The target is a phage tail protein.

Target sequence: MSFVLKSSSSSSYSWPVTIKTPDNGARKEETFDARFKRLPQSRINEIQVLVQKRVKAIQDGEEDTSGVTDQSIADEVLCGWDEVNDGEGEPVPFNAKTKKEILEIPMLASAIIEAYFDSLVETKKGN

Starting nanobody, numbered sequentially along the chain: DVQLQASGGGSVQAGGSLRLSCVASQNVSDFRFMGWYRQVPGSQRERVALIVGERTIYAGSVEGRFTISRDNAKNSIYLQMNNLKPEDSAVYYCRAVLDDPYWGQGTQVTVSS

In silico complex, binder last:
């Protein structure tokens, strides 16, 4: 039986993203299913370094000159979604325009990045 | 291919309890996450509960009343449903995710007032 090597750049997987939404008298957790791009390990490592650099710059009170933002990182890893609805309850289709619009929502890009790294840790622990 | 079999539905009066079971055709530890969803005819399917590693996440409408659990030895997840309300009446589906989702066939839960 031959070994079949599957390119990590040719596939994706689903993972839940949780956002806390304060308001209306109670804190509520909202969750949607993101589809994350399966990136090569070398690119995952680069993203980890960039995120750490950004966090350190903020902690040190220095200007972040990394050239990346939370939105740009989320844009790279996110390639689909389910359970994303507009204010009228209609599904929001995934495309370049809606992706950009949603990533402008405060804290959403950082929530996506956090979930993305959780997905990498959970799969490694899973056996 | 992945197969999921859901069971345990039935009819119960408000305030009662039911336990749903979902048996997978492979080790449940292989899935990235698993969960329970429900659907009322004419409405979109909604998420009820997820189990992700050791974390559990619940819809607000069921939190405190429903408990999702996993039994690796039996390749199963469960949904313990307590203090059932008529609004909980729906077809319940289990879901398991490798890279893509796999769905079980539904089991009907009917709660009468």
């Amino acid at each position: 039986m031959s070994f079949v090597l599957k390119s990590s750049s040719s596939s994706s997987y689903s993972w839940p993203v949780t956002i806390k939404t304060p308001d209306n008298g109670a804190r509520k957790e909202e969750t949607f299913d993101a589809r994350f791009k399966r990136l090569p390990q070398s690119r995952i490592n680069e993203i980890q370094v960039l995120v750490q650099k950004r966090v350190k710059a903020i902690q040190d009170g220095e200007e972040d000159t990394s050239g990346v933002t939370d939105q740009s990182i989320a844009d790279e890893v996110l390639c689909g979604w389910d359970e994303v609805n507009d204010g009228e309850g209609e599904p929001v289709p995934f495309n370049a325009k809606t992706k950009k619009e949603i990533l402008e929502i405060p804290m959403l890009a950082s929530a996506i990045i956090e979930a993305y790294f959780d997905s990498l840790v959970e799969t490694k622990k899973g056996n | 291919d992945v197969q999921l079999q859901a069971s345990g539905g039935g009819s119960v009066q408000a305030g009662g309890s039911l336990r749903l079971s979902c048996v997978a055709s492979q080790n449940v530890s292989d899935f990235r996450f698993m969960g329970w969803y429900r659907q009322v005819p004419g409405s979109q399917r909604e998420r009820v509960a997820l189990i992700v590693g050791e974390r559990t996440i619940y819809a607000g409408s069921v939190e405190g009343r429903f408990t999702i659990s996993r039994d690796n030895a039996k390749n199963s997840i469960y949904l313990q449903m307590n203090n059932l309300k008529p609004e909980d009446s729906a077809v319940y589906y289990c879901r398991a995710v490798l890279d893509d989702p796999y769905w079980g066939q539904g089991t009907q839960v009917t709660v009468s007032s």

All structures and binding outcomes here come from computation, and none is an experimental measurement.

## Trial 1: D100S

With D100S in CDR3, computed binding goes down. The binder's Asp100 forms a salt bridge with target Arg35, which a neutral serine cannot do, and the variant has no reliable placement on the target. The starting design stays.

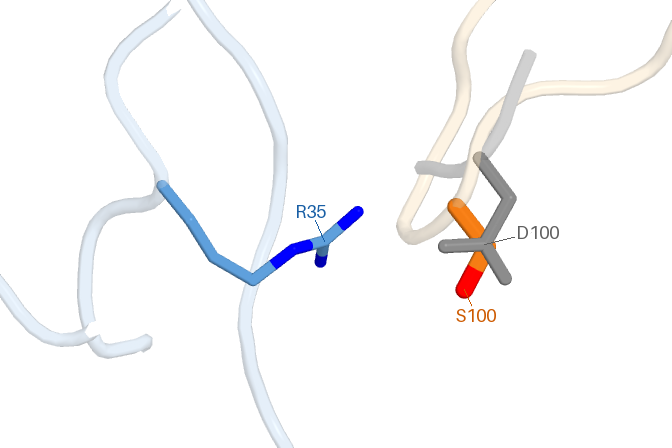
D100S near target Arg35, with the old side chain in gray, the new one in orange and target residues in blue. Only one of the repeated predictions is pictured each time, with dashes for its possible hydrogen bonds; some don't hold up in repeat predictions, and the text doesn't count them.

## Trial 2: G53E

G53E, in CDR2, is expected to give a weaker binder. The binder's Gly53 only grazes target Glu122, so a glutamate may bring like charges together. The predicted docking becomes uncertain, and the mutation is dropped.

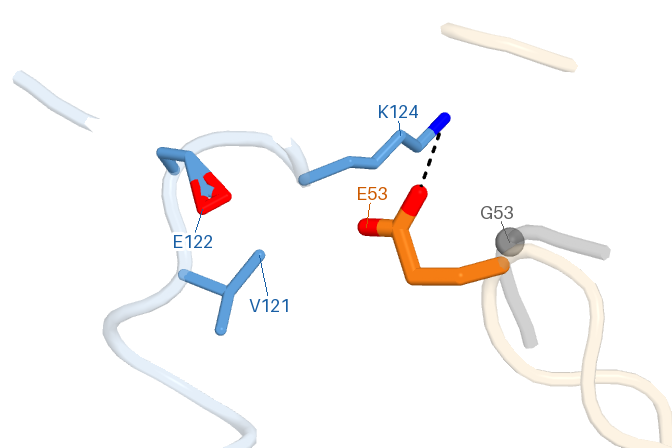
G53E with target Val121, Glu122 and Lys124.

## Trial 3: S29G, R32W, G53S

Combining S29G and R32W in CDR1 with G53S lowers computed binding. The binder's Ser29 and Gly53 make only glancing contacts, whereas its Arg32 rests against target Tyr13, Trp15 and Thr123, close to the like charge of Arg38. No clear binding mode emerges, and the loss cannot be assigned to one mutation. None is kept.

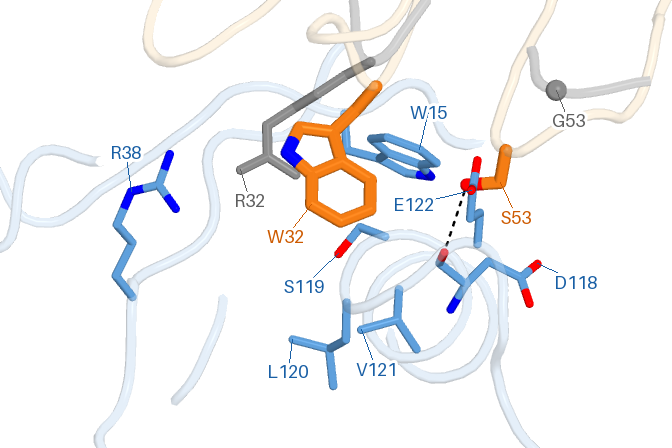
R32W and G53S with target Trp15, Arg38 and Asp118 through Glu122.

## Trial 4: D100N

The D100N variant is expected to be a weaker binder than the starting design, and it is set aside. Asparagine is about the size of aspartate but uncharged, and the model cannot place the variant with certainty. This suggests that target Arg35 needs a negative partner rather than just a polar one.

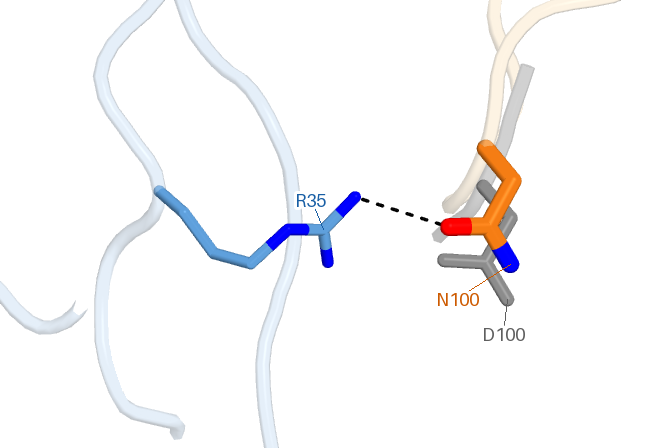
D100N with target Arg35.

## Trial 5: G53R

Computed binding goes up with G53R. Where glycine offered almost nothing, the binder's Arg53 lies against target Trp15 and Val121, hydrogen bonds to the backbone of Asp118 and Val121, and forms a salt bridge with Asp118. Arginine plausibly fits because its long stem covers nonpolar surface while its positive tip reaches an acid and backbone oxygens. Framework Gln44 also gains a contact with target Pro91. This becomes the best design so far.

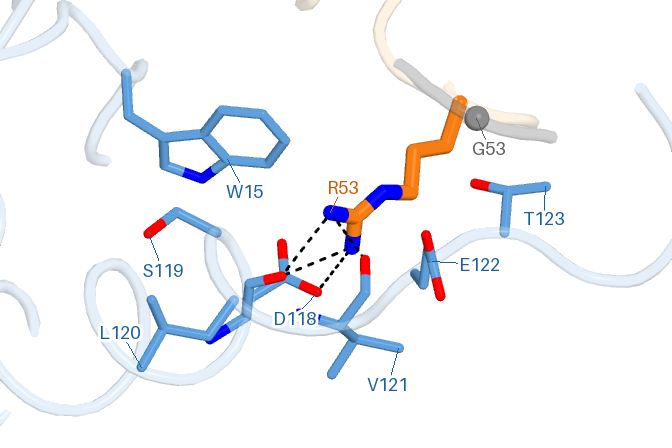
G53R with target Trp15 and Asp118 through Thr123.

## Trial 6: R53D

R53D sends computed binding sharply down. The short aspartate cannot reproduce arginine's reach to target Trp15 and Val121, and it would probably repel target Asp118. The variant's position on the target is uncertain, and the binder keeps Arg53.

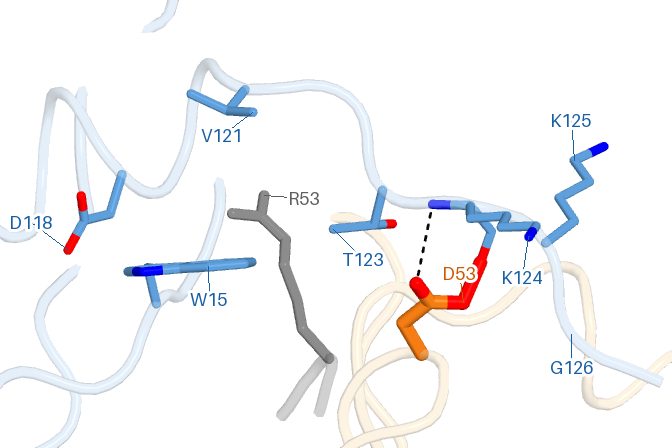
R53D with target Trp15, Asp118, Val121 and Thr123 through Gly126.

## Trial 7: D100K

D100K is expected to make a much weaker binder than the best design so far. It replaces the acid paired with target Arg35 by a positive charge, likely turning attraction into repulsion. No dependable complex is predicted, so the binder's Asp100 stays.

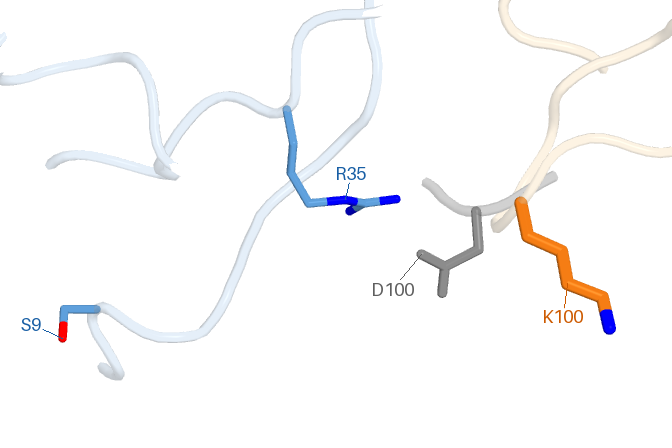
D100K with target Ser9 and Arg35.

## Trial 8: L50S, R53N, I57K

With L50S, R53N and I57K together in CDR2, computed binding drops steeply. The binder gives up the leucine touching target Pro16 and the arginine paired with target Asp118, while its Ile57 only brushes target Thr18, Glu29 and Thr31. The first two losses are plausible causes, but the docking is unresolved and no mutation is isolated. All three are discarded.

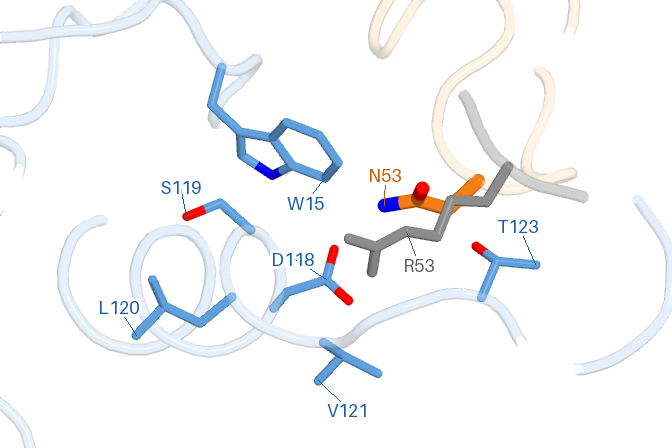
R53N, with the variant laid onto the earlier design's pose, beside target Trp15, Asp118 through Val121 and Thr123.

## Trial 9: F33V, R53A, I57L

The combination of F33V, R53A and I57L is expected to be a far weaker binder. The binder's Phe33, in CDR1, covers target Ser14, Trp15, Pro16 and Asp33, and valine offers much less surface. Alanine cannot make the polar bonds of the binder's Arg53, while I57L is a mild change at the interface edge. The variant finds no settled position and is dropped, with each mutation's share unknown.

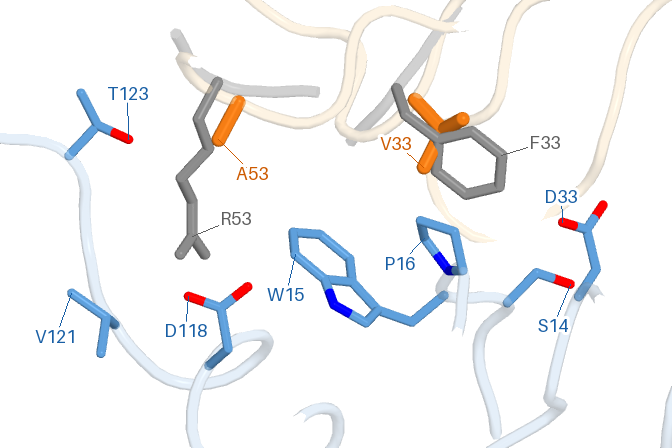
R53A and F33V, with the variant laid onto the earlier design's pose, beside target Ser14, Trp15, Pro16, Asp33, Asp118, Val121 and Thr123.

## Trial 10: L50M

L50M raises computed binding by a large margin. Methionine sits against target Pro16, just as leucine does. Elsewhere, the binder's Arg55 gains a hydrogen bond to target Thr18, and its Arg53 loses side-chain packing with target Val121. These small shifts do not explain so large a gain, though a flexible, unbranched chain may fit the proline better. The best design so far now carries G53R and L50M.

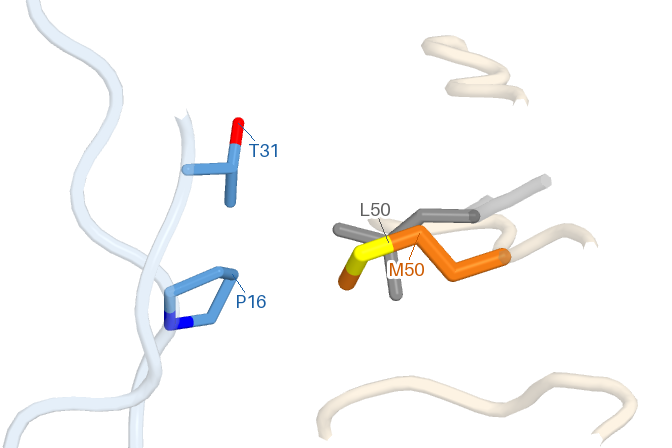
L50M with target Pro16 and Thr31.

## Trial 11: F33E, D99S, D100S

Computed binding falls a long way with F33E, D99S and D100S. The binder's Asp99 forms a salt bridge with target Arg38, touches Tyr13, and makes backbone hydrogen bonds with Ser14 and Arg35. The two serines remove the charges facing both target arginines, and the glutamate replaces an aromatic ring with an acid near target Asp33. Any of these could contribute, and the modelled complex is unreliable. The set is not carried forward.

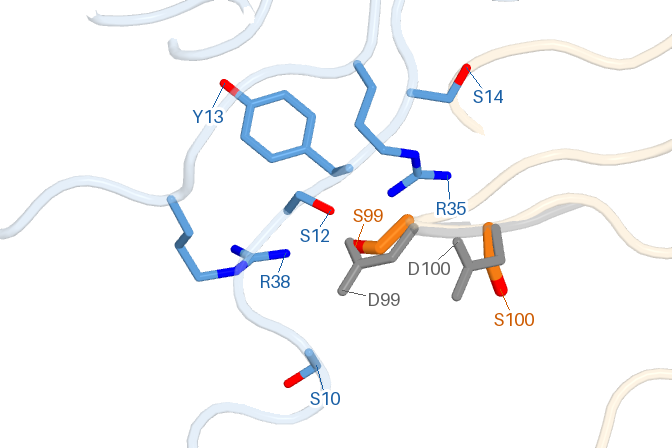
D99S and D100S, with the variant laid onto the earlier design's pose, beside target Ser10, Ser12, Tyr13, Ser14, Arg35 and Arg38.

## Trial 12: R55Y

A much weaker binder is expected from R55Y in CDR2. The hydrogen bond to target Thr18 disappears, and tyrosine finds no lasting partner. The binder's Phe33 also loses touch with target Asp33, although its Arg47 gains contacts with target Thr31 and Glu83 and its Arg53 regains packing with Val121. These mixed changes do not account for the size of the drop. Arg55 is retained.

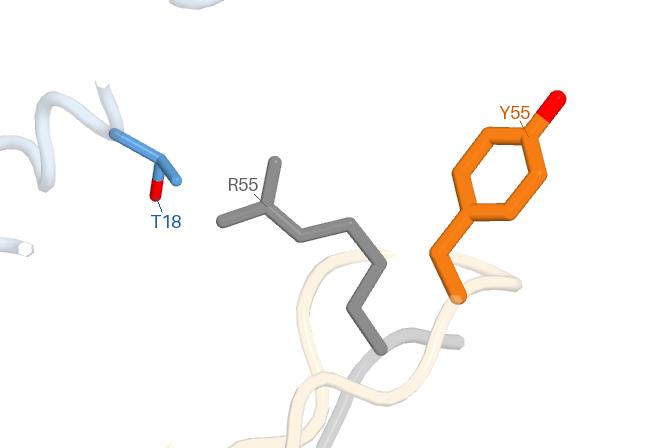
R55Y with target Thr18.

## Trial 13: M50V

M50V brings computed binding down heavily. Valine is nonpolar too, but it is short and branches near the backbone, so it may not reach target Pro16 as methionine and leucine do. With the docking uncertain, that remains an inference. The binder keeps Met50.

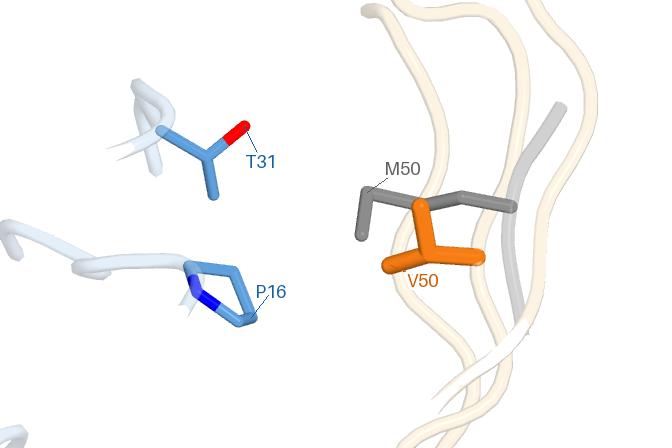
M50V with target Pro16 and Thr31.

## Trial 14: V28I, F33W, V97T

Together, V28I, F33W and V97T are expected to make a stronger binder. The binder's Trp33 keeps phenylalanine's contacts with target Pro16 and Asp33, loses the one with Trp15, and adds a hydrogen bond to Ser14, plausibly through its ring NH. Binder position 28 stays clear of the target, and position 97 still only skims Ser14.

In the framework, Gln44 gains a hydrogen bond to the backbone of target Gly89. Arg47 gains packing and a backbone hydrogen bond at target Thr31 but loses a salt bridge with Asp33. The binder's Arg55 loses its bond to Thr18, so that bond appears dispensable. F33W changes the direct contacts most, but it is not tested alone and cannot be given the credit. All three mutations join the best design so far.

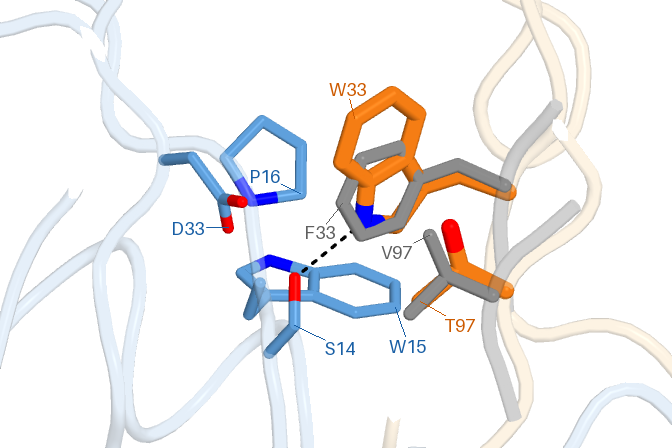
F33W and V97T with target Ser14, Trp15, Pro16 and Asp33.

## Trial 15: R95I

With R95I in CDR3, the design is expected to be a far weaker binder. Its Arg95 forms salt bridges with target Asp33 and Glu83 and a hydrogen bond with Ser14. Isoleucine can make none of these and probably leaves the acidic patch poorly matched. The variant cannot be docked convincingly, and Arg95 stays.

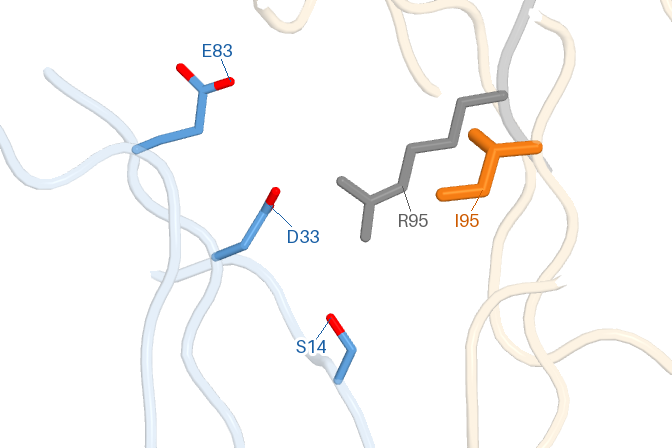
R95I with target Ser14, Asp33 and Glu83.

## Trial 16: D100E

D100E leaves computed binding essentially unchanged. Glutamate preserves the salt bridge with target Arg35, although the binder's Arg95 loses its hydrogen bond to target Ser14. Alongside the serine, asparagine and lysine results, this suggests that negative charge matters more here than length. The best design so far keeps Asp100.

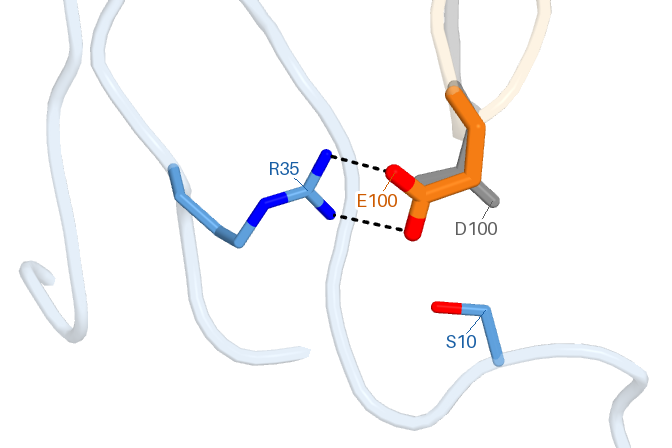
D100E with target Ser10 and Arg35.

## Trial 17: R32Q

Computed binding goes down with R32Q. Glutamine removes the like charge near target Arg38 and still touches Trp15, but it loses Tyr13. The binder's Trp33 also loses its hydrogen bond to target Ser14. Arginine's contacts apparently outweigh any repulsion, and the mutation is not kept.

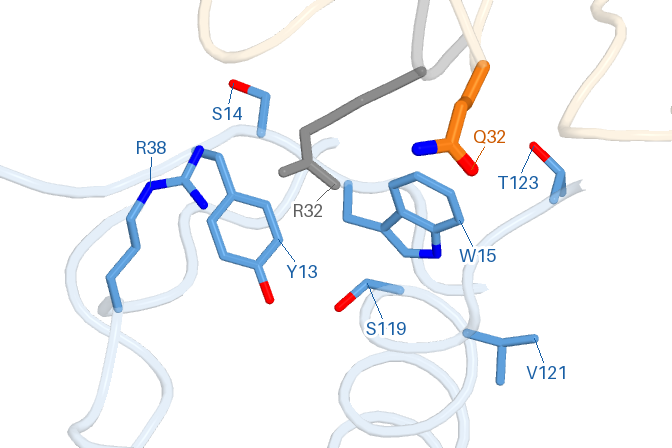
R32Q with target Tyr13, Ser14, Trp15, Arg38, Ser119, Val121 and Thr123.

## What this target wants from a binder

The best design overall comes from trial 14 and carries V28I, F33W, L50M, G53R and V97T. It is expected to be a much stronger binder than the starting design, and its interface is predicted with confidence.

Final sequence: DVQLQASGGGSVQAGGSLRLSCVASQNISDFRWMGWYRQVPGSQRERVAMIVRERTIYAGSVEGRFTISRDNAKNSIYLQMNNLKPEDSAVYYCRATLDDPYWGQGTQVTVSS

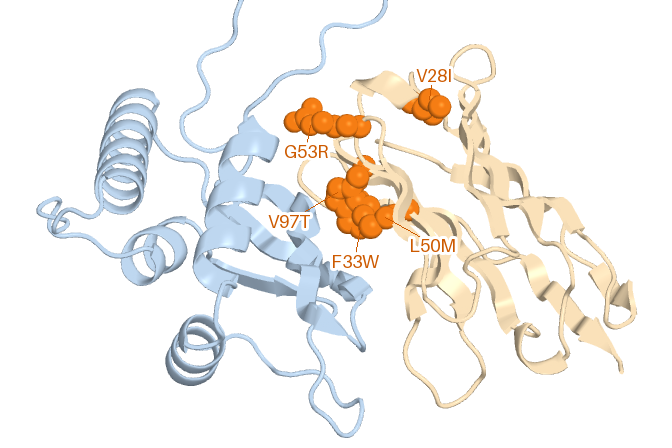
The final complex, with the target in pale blue, the binder in pale orange and side chains that differ from the start as orange spheres.

The predictions favor broad coverage of the target strand from Tyr13 to Pro16. On the binder, this means Arg32 against Tyr13 and Trp15, an aromatic residue at 33, and a long, flexible nonpolar chain at 50, with methionine best among those tried. The binder's Val52 adds contact with Trp15 and Pro16.

Around that strand, they favor matched charges: binder Arg53 for target Asp118, binder Arg95 for target Asp33 and Glu83, and either acid at binder position 100 for target Arg35. The binder's Asp99 pairs with target Arg38, though it is never mutated alone. Framework Tyr37, Gln44 and Arg47 extend the interface to target Glu83, Gly89, Pro91 and Thr31, but their importance is untested.

The predictions disfavor an acid at binder position 53, a neutral or positive residue at 100, valine at 50, isoleucine at 95, tyrosine at 55 and glutamine at 32. The last case shows that removing a like-charge pair can cost more in contacts than it saves in repulsion.